Researcher: The target is an autophagy-related protein from orb-weaver spiders (Araneidae), possibly a single domain: MDFKRETSESRRREISKLLRKKTPDSVPVIITRMSSEKVLPRLESSNYLFRNDHQVMHLMVYLRSKLNIKPERCIFLVTKGNILCPSSYICELYEKYRHEDDILHISYGSENVFG

The starting binder is a nanobody: EVQLLESGGGLVQAGDSLRLSCAASGRPSFLYSMGWFRQAPGKEREFVAAIDTSRGRTYYADSVKGRFTISRDNAKNTVYLQMNSLKPEDTAIYYCAASHFGFFYDPGSEDIYIYWGQGTQVTVSS

The predicted pose of the binder on its target:
Amino acid sequence: MDFKRETSESRRREISKLLRKKTPDSVPVIITRMSSEKVLPRLESSNYLFRNDHQVMHLMVYLRSKLNIKPERCIFLVTKGNILCPSSYICELYEKYRHEDDILHISYGSENVFG
Amino acid sequence: EVQLLESGGGLVQAGDSLRLSCAASGRPSFLYSMGWFRQAPGKEREFVAAIDTSRGRTYYADSVKGRFTISRDNAKNTVYLQMNSLKPEDTAIYYCAASHFGFFYDPGSEDIYIYWGQGTQVTVSS
Repeated sequence: MDFKRETSESRRREISKLLRKKTPDSVPVIITRMSSEKVLPRLESSNYLFRNDHQVMHLMVYLRSKLNIKPERCIFLVTKGNILCPSSYICELYEKYRHEDDILHISYGSENVFG
Repeated sequence: EVQLLESGGGLVQAGDSLRLSCAASGRPSFLYSMGWFRQAPGKEREFVAAIDTSRGRTYYADSVKGRFTISRDNAKNTVYLQMNSLKPEDTAIYYCAASHFGFFYDPGSEDIYIYWGQGTQVTVSS
């Protein structure tokens, strides 16, 4: 079962607020597999805390290692319909794209198909 | 609200073993990170051990590596700290801590832990 489906939006917002108060230099992120993705496996954990100096490329490297993604296979990260640039800071994406639960939701996939 | 309750502390002799337990109650679903910290008299609280249950990884402070083992029973929402070869310098109040977020970076930072227990005393006599 996944955290997002089994935890209400209001509870997720409450959890995010507590965390942000305790560690204001970090942002809460939920990382899930794109619903259209059929090849890459799901992560066992969806909830991650990123510090202000973490970039999308750090997350991409982590995902490749964790999911054993072969070098020839592309991986894409998306939030609110936008493909994320590897050099972007996750804290800046959080401020721009966080959901009503005060959490940044990022999905991953292996094919750039939006439609 | 998630509540953490430590147990298993006590007075033991150097070289003995002791097992601490931390039971999570309230709404404990999706506690991805659980760990132990300790505070000796006159010292700052320090990291002891942590477990990232979603990835199955465990982490230990250098001072306890090889002697302490952290484990978790997901069915009981309980984390354990098995402490072997105890030394007088292990004397402290041991606190359980938990978070809904996993470790992308240093699990020894207190800042990632949202919930804290009241502590259980461990005293190791020489």

Where do they meet?

Modeller: All structures and binding effects here are computed, not measured. Numbering is sequential along each chain, with no antibody scheme. The site centres on a target strand running from Asn47 to Arg51, flanked by helices bearing Ile15 and Leu19 on one side and His58 and Tyr62 on the other. The binder's CDR3 loop lies across this surface, CDR1 reaches the target's N-terminus, and CDR2 sits at the edge. Each candidate is compared with its parent, the best design so far.

Researcher: What do R27K, S54L, F104Y and I114F do together?

Modeller: Predicted binding is reduced. In the parent, Phe104 rests against target Phe50, His54, His58 and Tyr62, Ile114 against target Leu18 and Leu19, and Ser54 against target Ser45, while Arg27 has no steady partner. The candidate cannot be placed reliably, so no single change can be blamed.

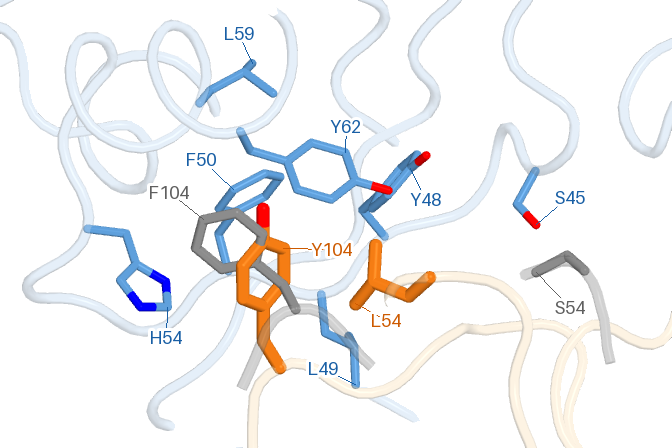
F104Y and S54L near target Ser45, Phe50 and Tyr62, with old side chains gray, new ones orange and target residues blue. In every panel, a dashed line is a polar contact in that particular model; some don't hold up in repeat predictions, and the text doesn't count them.

Researcher: What about I112F and Y113K in CDR3?

Modeller: The pair scores below the parent. Ile112 originally touches target Leu49, and the backbone of Tyr113 hydrogen-bonds to target Lys22. A larger ring might crowd the leucine, or the two lysines might repel, but the new arrangement is too uncertain to tell.

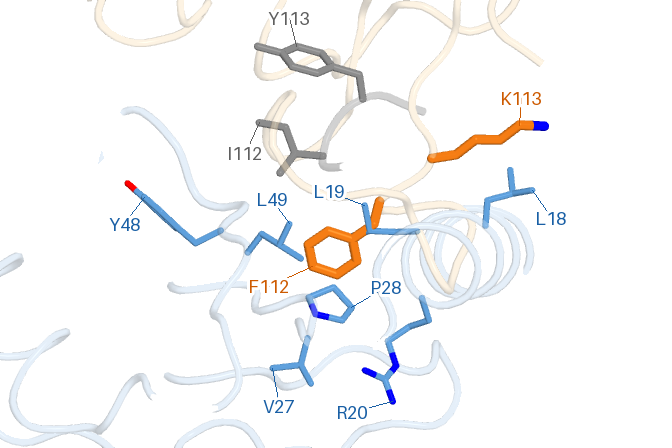
I112F and Y113K laid onto the parent's pose, near target Leu18, Leu19 and Leu49.

Researcher: And F104L alone?

Modeller: Predicted binding is essentially unchanged, and the parent stays. Leucine keeps target Phe50 and Tyr62, gives up His54 and His58, and picks up Tyr48. This suggests that the target's aromatic patch does not need an aromatic partner.

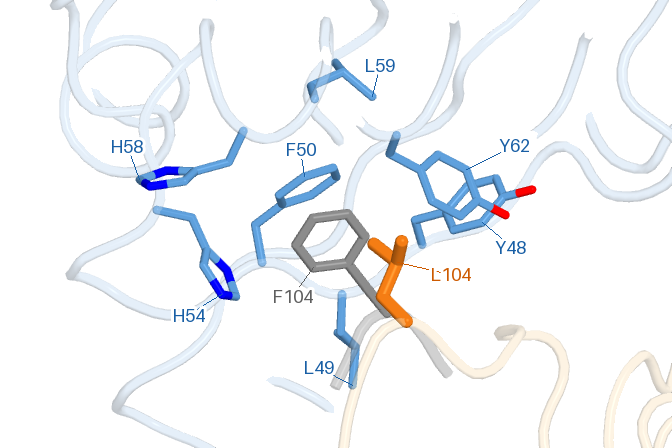
F104L beside target Tyr48, Phe50 and Tyr62.

Researcher: How do F30L and F101L fare?

Modeller: They are predicted to impair binding. Phe30 in CDR1 covers the target's first three residues and Glu6, while Phe101 in CDR3 sits among target Ile15, Leu19, Pro28 and Asn47 to Leu49. Leucine may underfill that largely hydrophobic pocket, though no dependable pose emerges and the two effects cannot be separated.

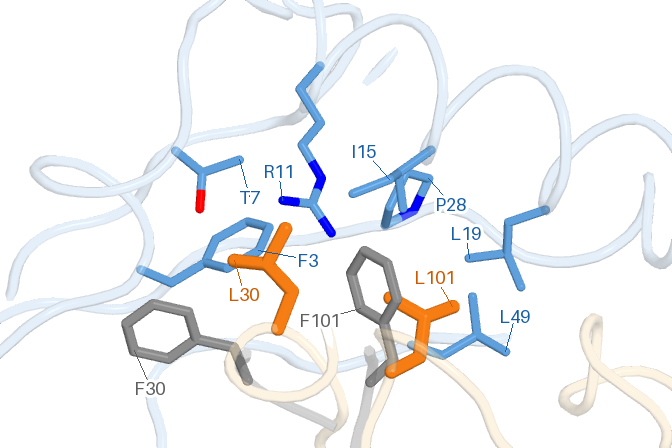
F101L and F30L laid onto the parent's pose, with target Phe3, Ile15, Leu19 and Pro28.

Researcher: What happens with S54F, R55H, H100K and D111G?

Modeller: Predicted affinity decreases. The original residues contact target Ser45, Tyr62, Ile15 and Thr23, respectively, and the backbone of His100 also bonds to target Asn47. Size and charge change in two loops at once, and without a trustworthy pose the cause stays open.

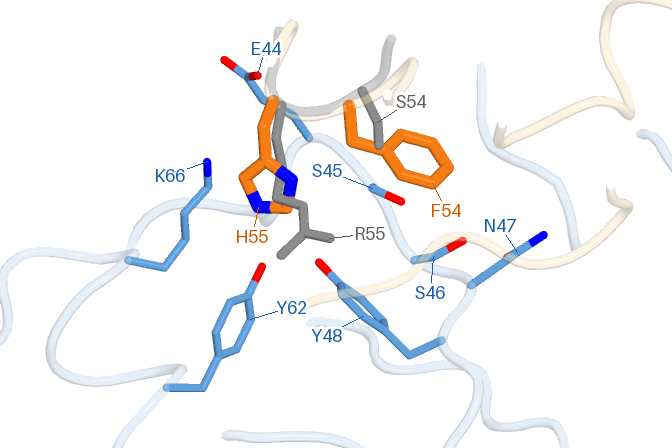
R55H and S54F laid onto the parent's pose, near target Ser45, Tyr62 and Lys66.

Researcher: And Y32T with Y105R?

Modeller: This candidate scores below the parent. Tyr32 originally leans on target Asn47, while Tyr105 hydrogen-bonds to target Ser26 and lies against Leu49, Arg51 and His54. An arginine beside target Arg51 could be repelled, but the new contacts are unresolved.

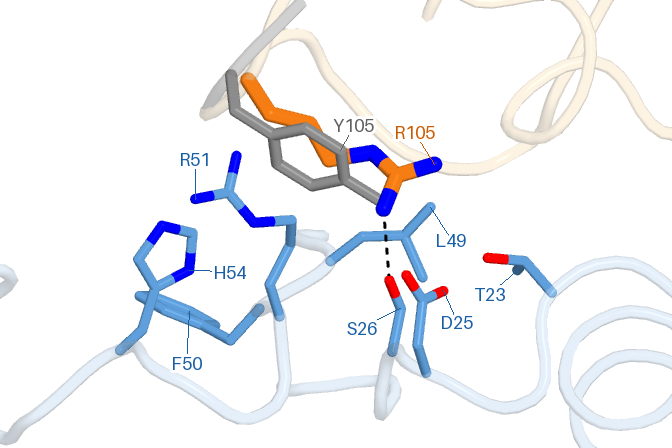
Y105R near target Ser26, Leu49, Arg51 and His54.

Researcher: What does F101Q do by itself?

Modeller: Predicted binding is reduced, and the binder has no reliable placement. A polar amide replaces the ring nestled among target Ile15, Leu19, Pro28 and Leu49. Since this change stands alone, it suggests that the pocket favors a substantial hydrophobic side chain.

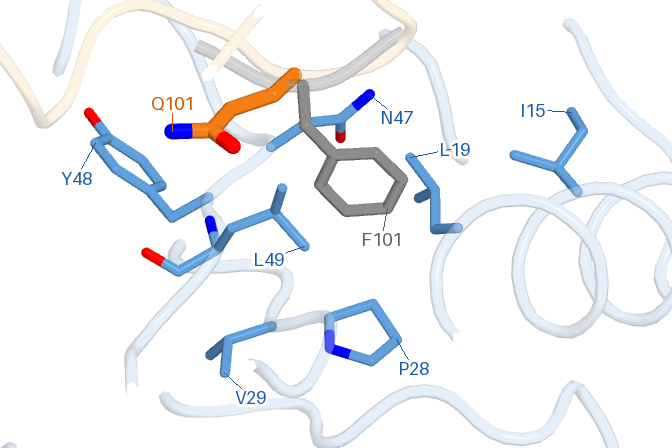
F101Q among target Ile15, Leu19, Pro28 and Leu49.

Researcher: And next door, H100T?

Modeller: It is predicted to impair binding. His100 contacts target Ile15 and makes a backbone hydrogen bond to target Asn47. The shorter, branched threonine might lose the first or disturb the second, although its pose is uncertain.

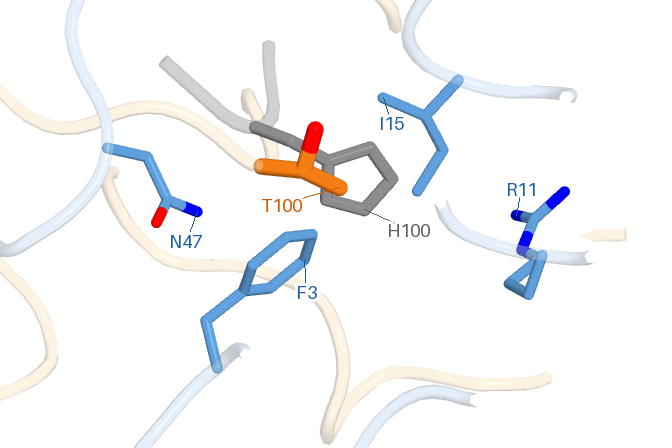
H100T near target Phe3, Ile15 and Asn47.

Researcher: How does F104M compare?

Modeller: Predicted binding is improved, and this becomes the parent. Methionine trades target His54 and His58 for Tyr48 while keeping Phe50 and Tyr62. Binder Arg55 also ends up near the like-charged target Lys66. Leucine has the same partners as methionine without the gain, so contacts alone do not explain it; perhaps the flexible chain fits between the rings better.

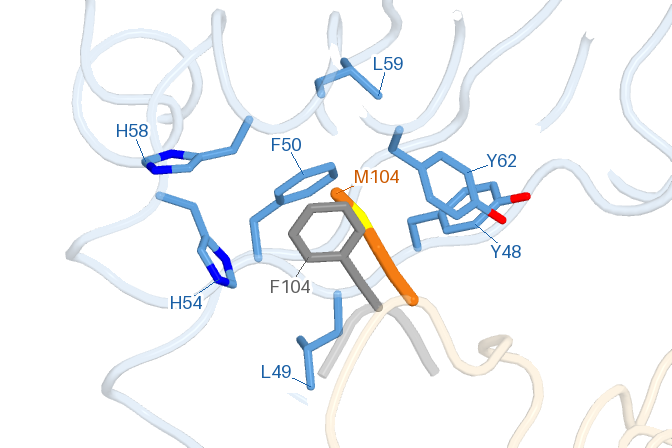
F104M beside target Tyr48, Phe50 and Tyr62.

Researcher: From there, what do G102I and M104V do?

Modeller: Predicted affinity increases greatly, and both are carried forward. Gly102 has a backbone hydrogen bond to target Asn47. Ile102 keeps it, bonds to the backbone of target Leu49 too, and touches Ser45 and Tyr48. Val104 retains methionine's aromatic partners and also pairs with the backbone of target Leu49.

Both new residues are beta-branched and favor an extended chain, so they plausibly help CDR3 pair with the target strand. Several like-charge approaches also disappear. Neither change can take the credit alone.

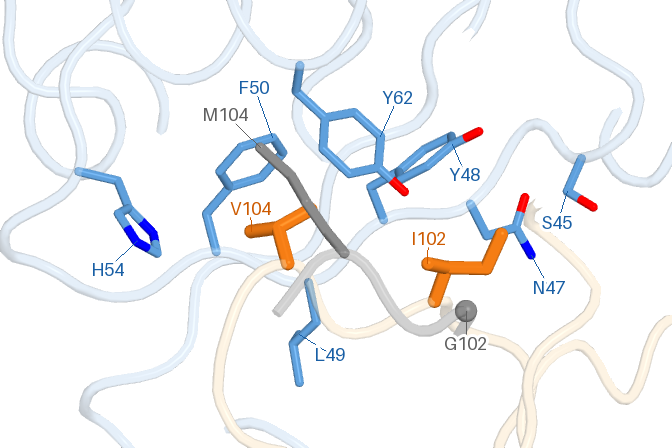
M104V and G102I along target Asn47, Tyr48, Leu49 and Phe50.

Researcher: What about F30S, F103I, I112N and I114V?

Modeller: The set scores above the parent and replaces it. Ser30 exchanges the ring's N-terminal packing for hydrogen bonds to target Glu6. Asn112 stays against target Leu49 and adds a hydrogen bond to Arg51. Binder Ile103 only grazes target Leu49, where phenylalanine lies closer, while Val114 turns glancing contacts with target Leu18 and Lys22 into firmer ones. Binder Arg27 gains a salt bridge to target Glu14, though it also nears Arg11. Better polar matching at the rim may explain the shared gain.

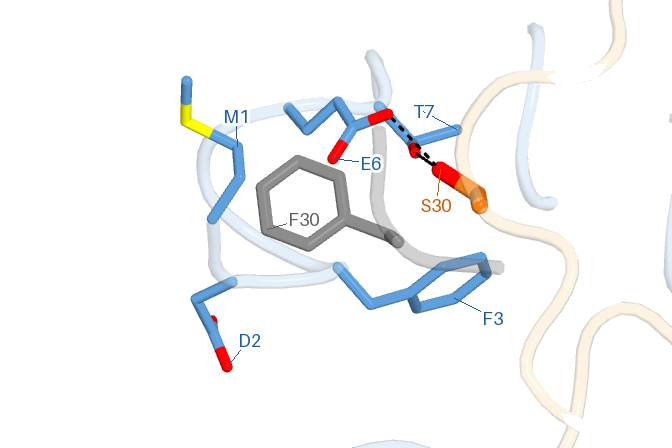
F30S near target Met1, Phe3 and Glu6.

Researcher: What is the effect of V104W?

Modeller: Predicted binding is sharply reduced. Tryptophan keeps valine's aromatic partners and reaches target His54 and His58. It still hydrogen-bonds to target Leu49, but the backbone-to-backbone pairing is gone, as is the bridge from binder Arg27 to target Glu14. The bulky ring probably disturbs the strand pairing, even as it touches more of the target.

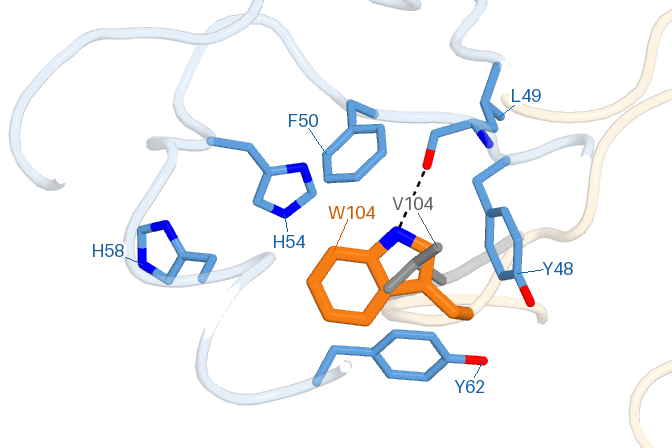
V104W among target Tyr48, Phe50, His54, His58 and Tyr62.

Researcher: And R55G, R57E, S99A and V104Q?

Modeller: This candidate scores far below the parent. In CDR2, Gly55 removes a positive charge near target Lys66, and position 57, previously free, forms a salt bridge with that lysine. However, Ala99 loses a faint contact with target Leu49, and Gln104 stays among the aromatic rings but loses its backbone bond. The binder shifts, breaking CDR1 links to target Met1, Glu6 and Glu14. Better local charge matching apparently cannot compensate.

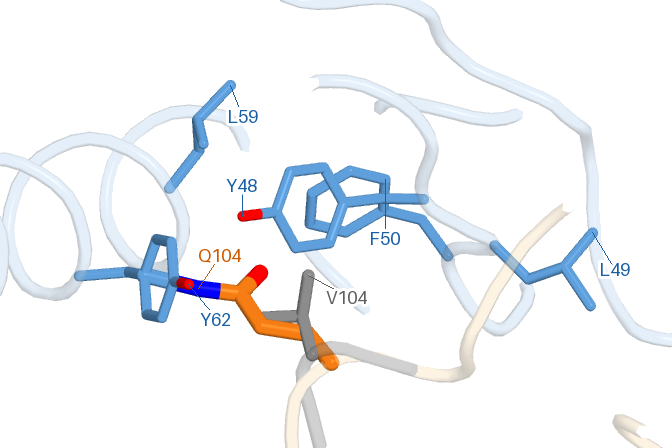
V104Q beside target Tyr48, Leu49, Phe50 and Tyr62.

Researcher: How do Y32R, S54R, I102V and S109D fare?

Modeller: Predicted affinity decreases. Arg32 gives up tyrosine's contacts with target Met1, Phe3 and Asn47 for a salt bridge to Glu44 and a hydrogen bond to Ser45. Position 54 switches its hydrogen bond from target Lys66 to Met1. Val102 preserves isoleucine's contacts, and Asp109 turns a light touch on target Arg51 into a salt bridge. Losses elsewhere may outweigh the new bridges: CDR1 lets go of target Glu6 and Glu14, and binder Phe101 leaves target Leu19.

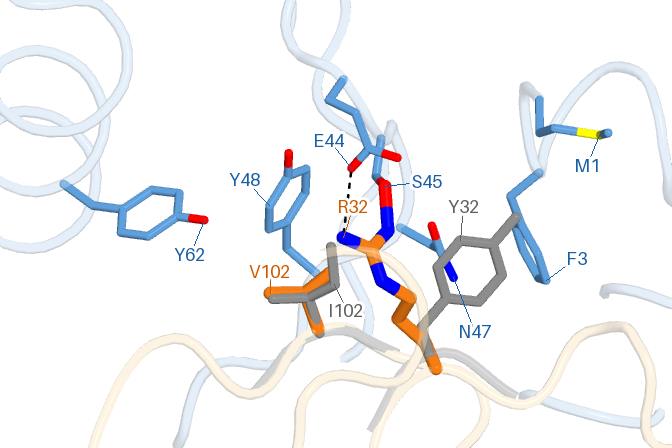
I102V and Y32R with target Phe3, Glu44, Ser45 and Tyr48.

Researcher: What about S29L with R57Y?

Modeller: They are predicted to impair binding severely. Leu29 loses serine's slight contact with target Glu6, while Tyr57 settles against target Lys66 where arginine has no steady partner. CDR1 seems to rearrange, which may be the cost: binder Leu31 now meets target Met1 and Glu6, while binder Ser30 and Arg27 lose their bonds to the target's glutamates.

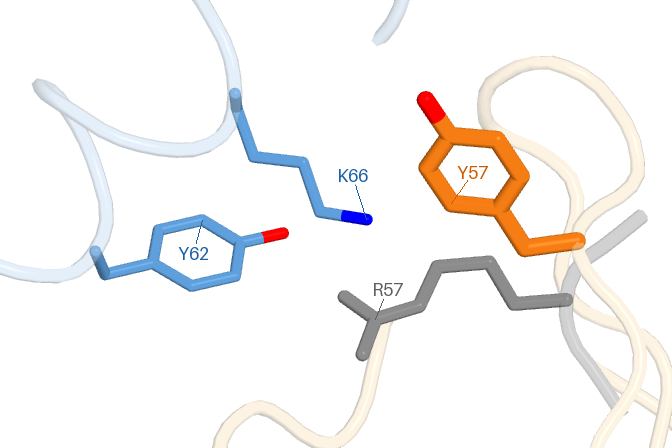
R57Y near target Tyr62 and Lys66.

Researcher: And R27H, I102F, Y105F and Y113N?

Modeller: Predicted binding is greatly reduced, with no credible pose. The changes remove the arginine that bridges to target Glu14, put a large ring in the strand-pairing segment beside target Tyr48, and delete the Tyr105 hydroxyl that bonds to the backbone of target His58. Tyr113 only brushes target Thr23 in the parent. Any of these could contribute.

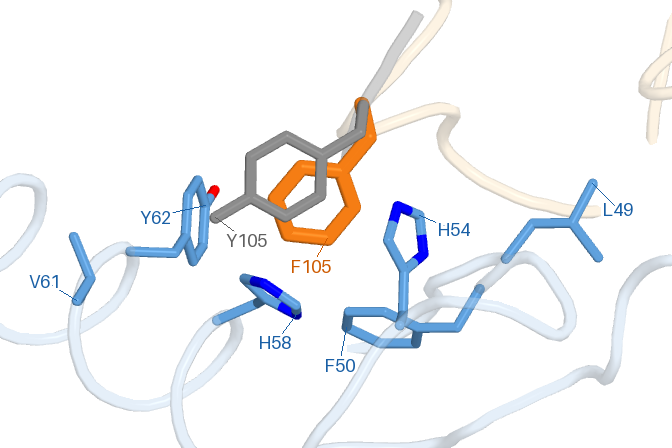
Y105F near target Phe50, His54 and His58.

Researcher: What does D111N do?

Modeller: Predicted binding is about the same, so the parent stays. Asp111 has a salt bridge to target Arg51 and backbone hydrogen bonds to Ser26 and Arg51, but sits near the negative target Asp25. Asparagine merely skims target Thr23 and Ser26. Lost attraction and relieved repulsion may roughly cancel.

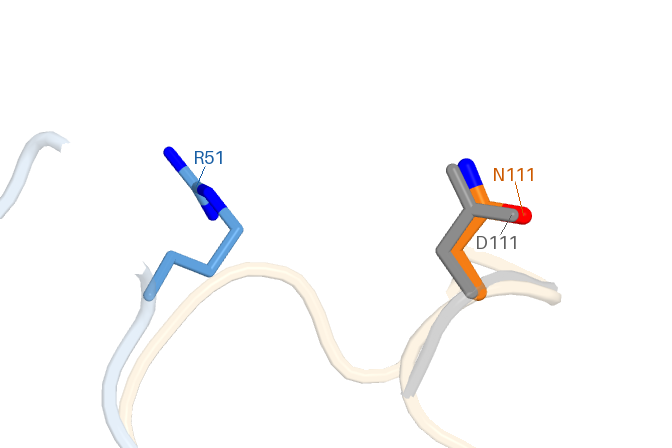
D111N beside target Arg51.

Researcher: And Y105R, S109L, N112L and Y113F?

Modeller: Predicted affinity decreases steeply, and the complex cannot be modelled with confidence. In the parent, Tyr105 lies against target Phe50, His54 and His58, and Asn112 bonds to target Arg51, while Ser109 and Tyr113 make only faint contacts. Losing that ring and amide is a plausible cause. Both candidates containing Y105R score below their parents, but neither isolates it.

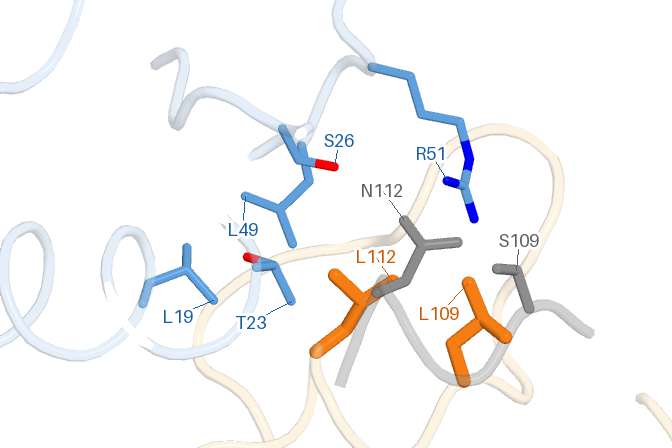
N112L and S109L near target Ser26, Leu49 and Arg51.

Researcher: Which design is best overall?

Modeller: The one carrying F30S, G102I, F103I, F104V, I112N and I114V. It scores far above the start and has a confidently predicted interface: EVQLLESGGGLVQAGDSLRLSCAASGRPSSLYSMGWFRQAPGKEREFVAAIDTSRGRTYYADSVKGRFTISRDNAKNTVYLQMNSLKPEDTAIYYCAASHFIIVYDPGSEDNYVYWGQGTQVTVSS

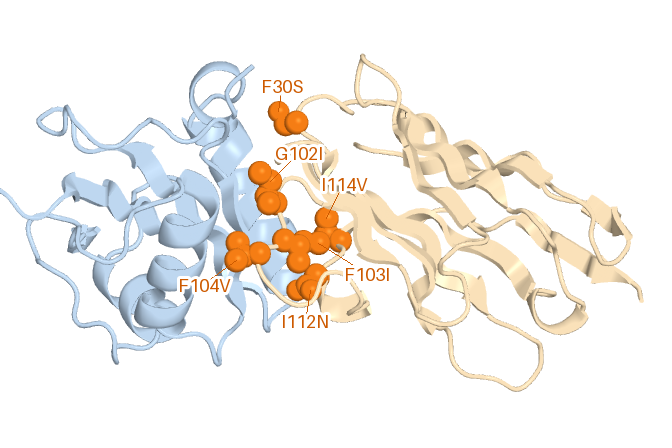
The final complex, with the target pale blue, the binder pale orange and side chains that differ from the start as orange spheres.

Researcher: What does this target want from a binder?

Modeller: The predictions favor a CDR3 that pairs its backbone with target Asn47 and Leu49, with beta-branched hydrophobic residues at binder positions 102 and 104 facing the patch of target Tyr48, Phe50 and Tyr62. They favor keeping binder Phe101 in its hydrophobic pocket and His100 against target Ile15. Evidence from combined changes also supports binder Tyr105 beside target His58, Tyr32 at the target's N-terminus, and polar partners around the rim: binder Arg27, Ser30 and Asn112 for target Glu14, Glu6 and Arg51, respectively.

They disfavor glutamine at 101, threonine at 100 and tryptophan at 104. Extra packing or a new salt bridge does not improve predicted binding in candidates that give up the strand pairing or the bonds from CDR1 to the target's glutamates.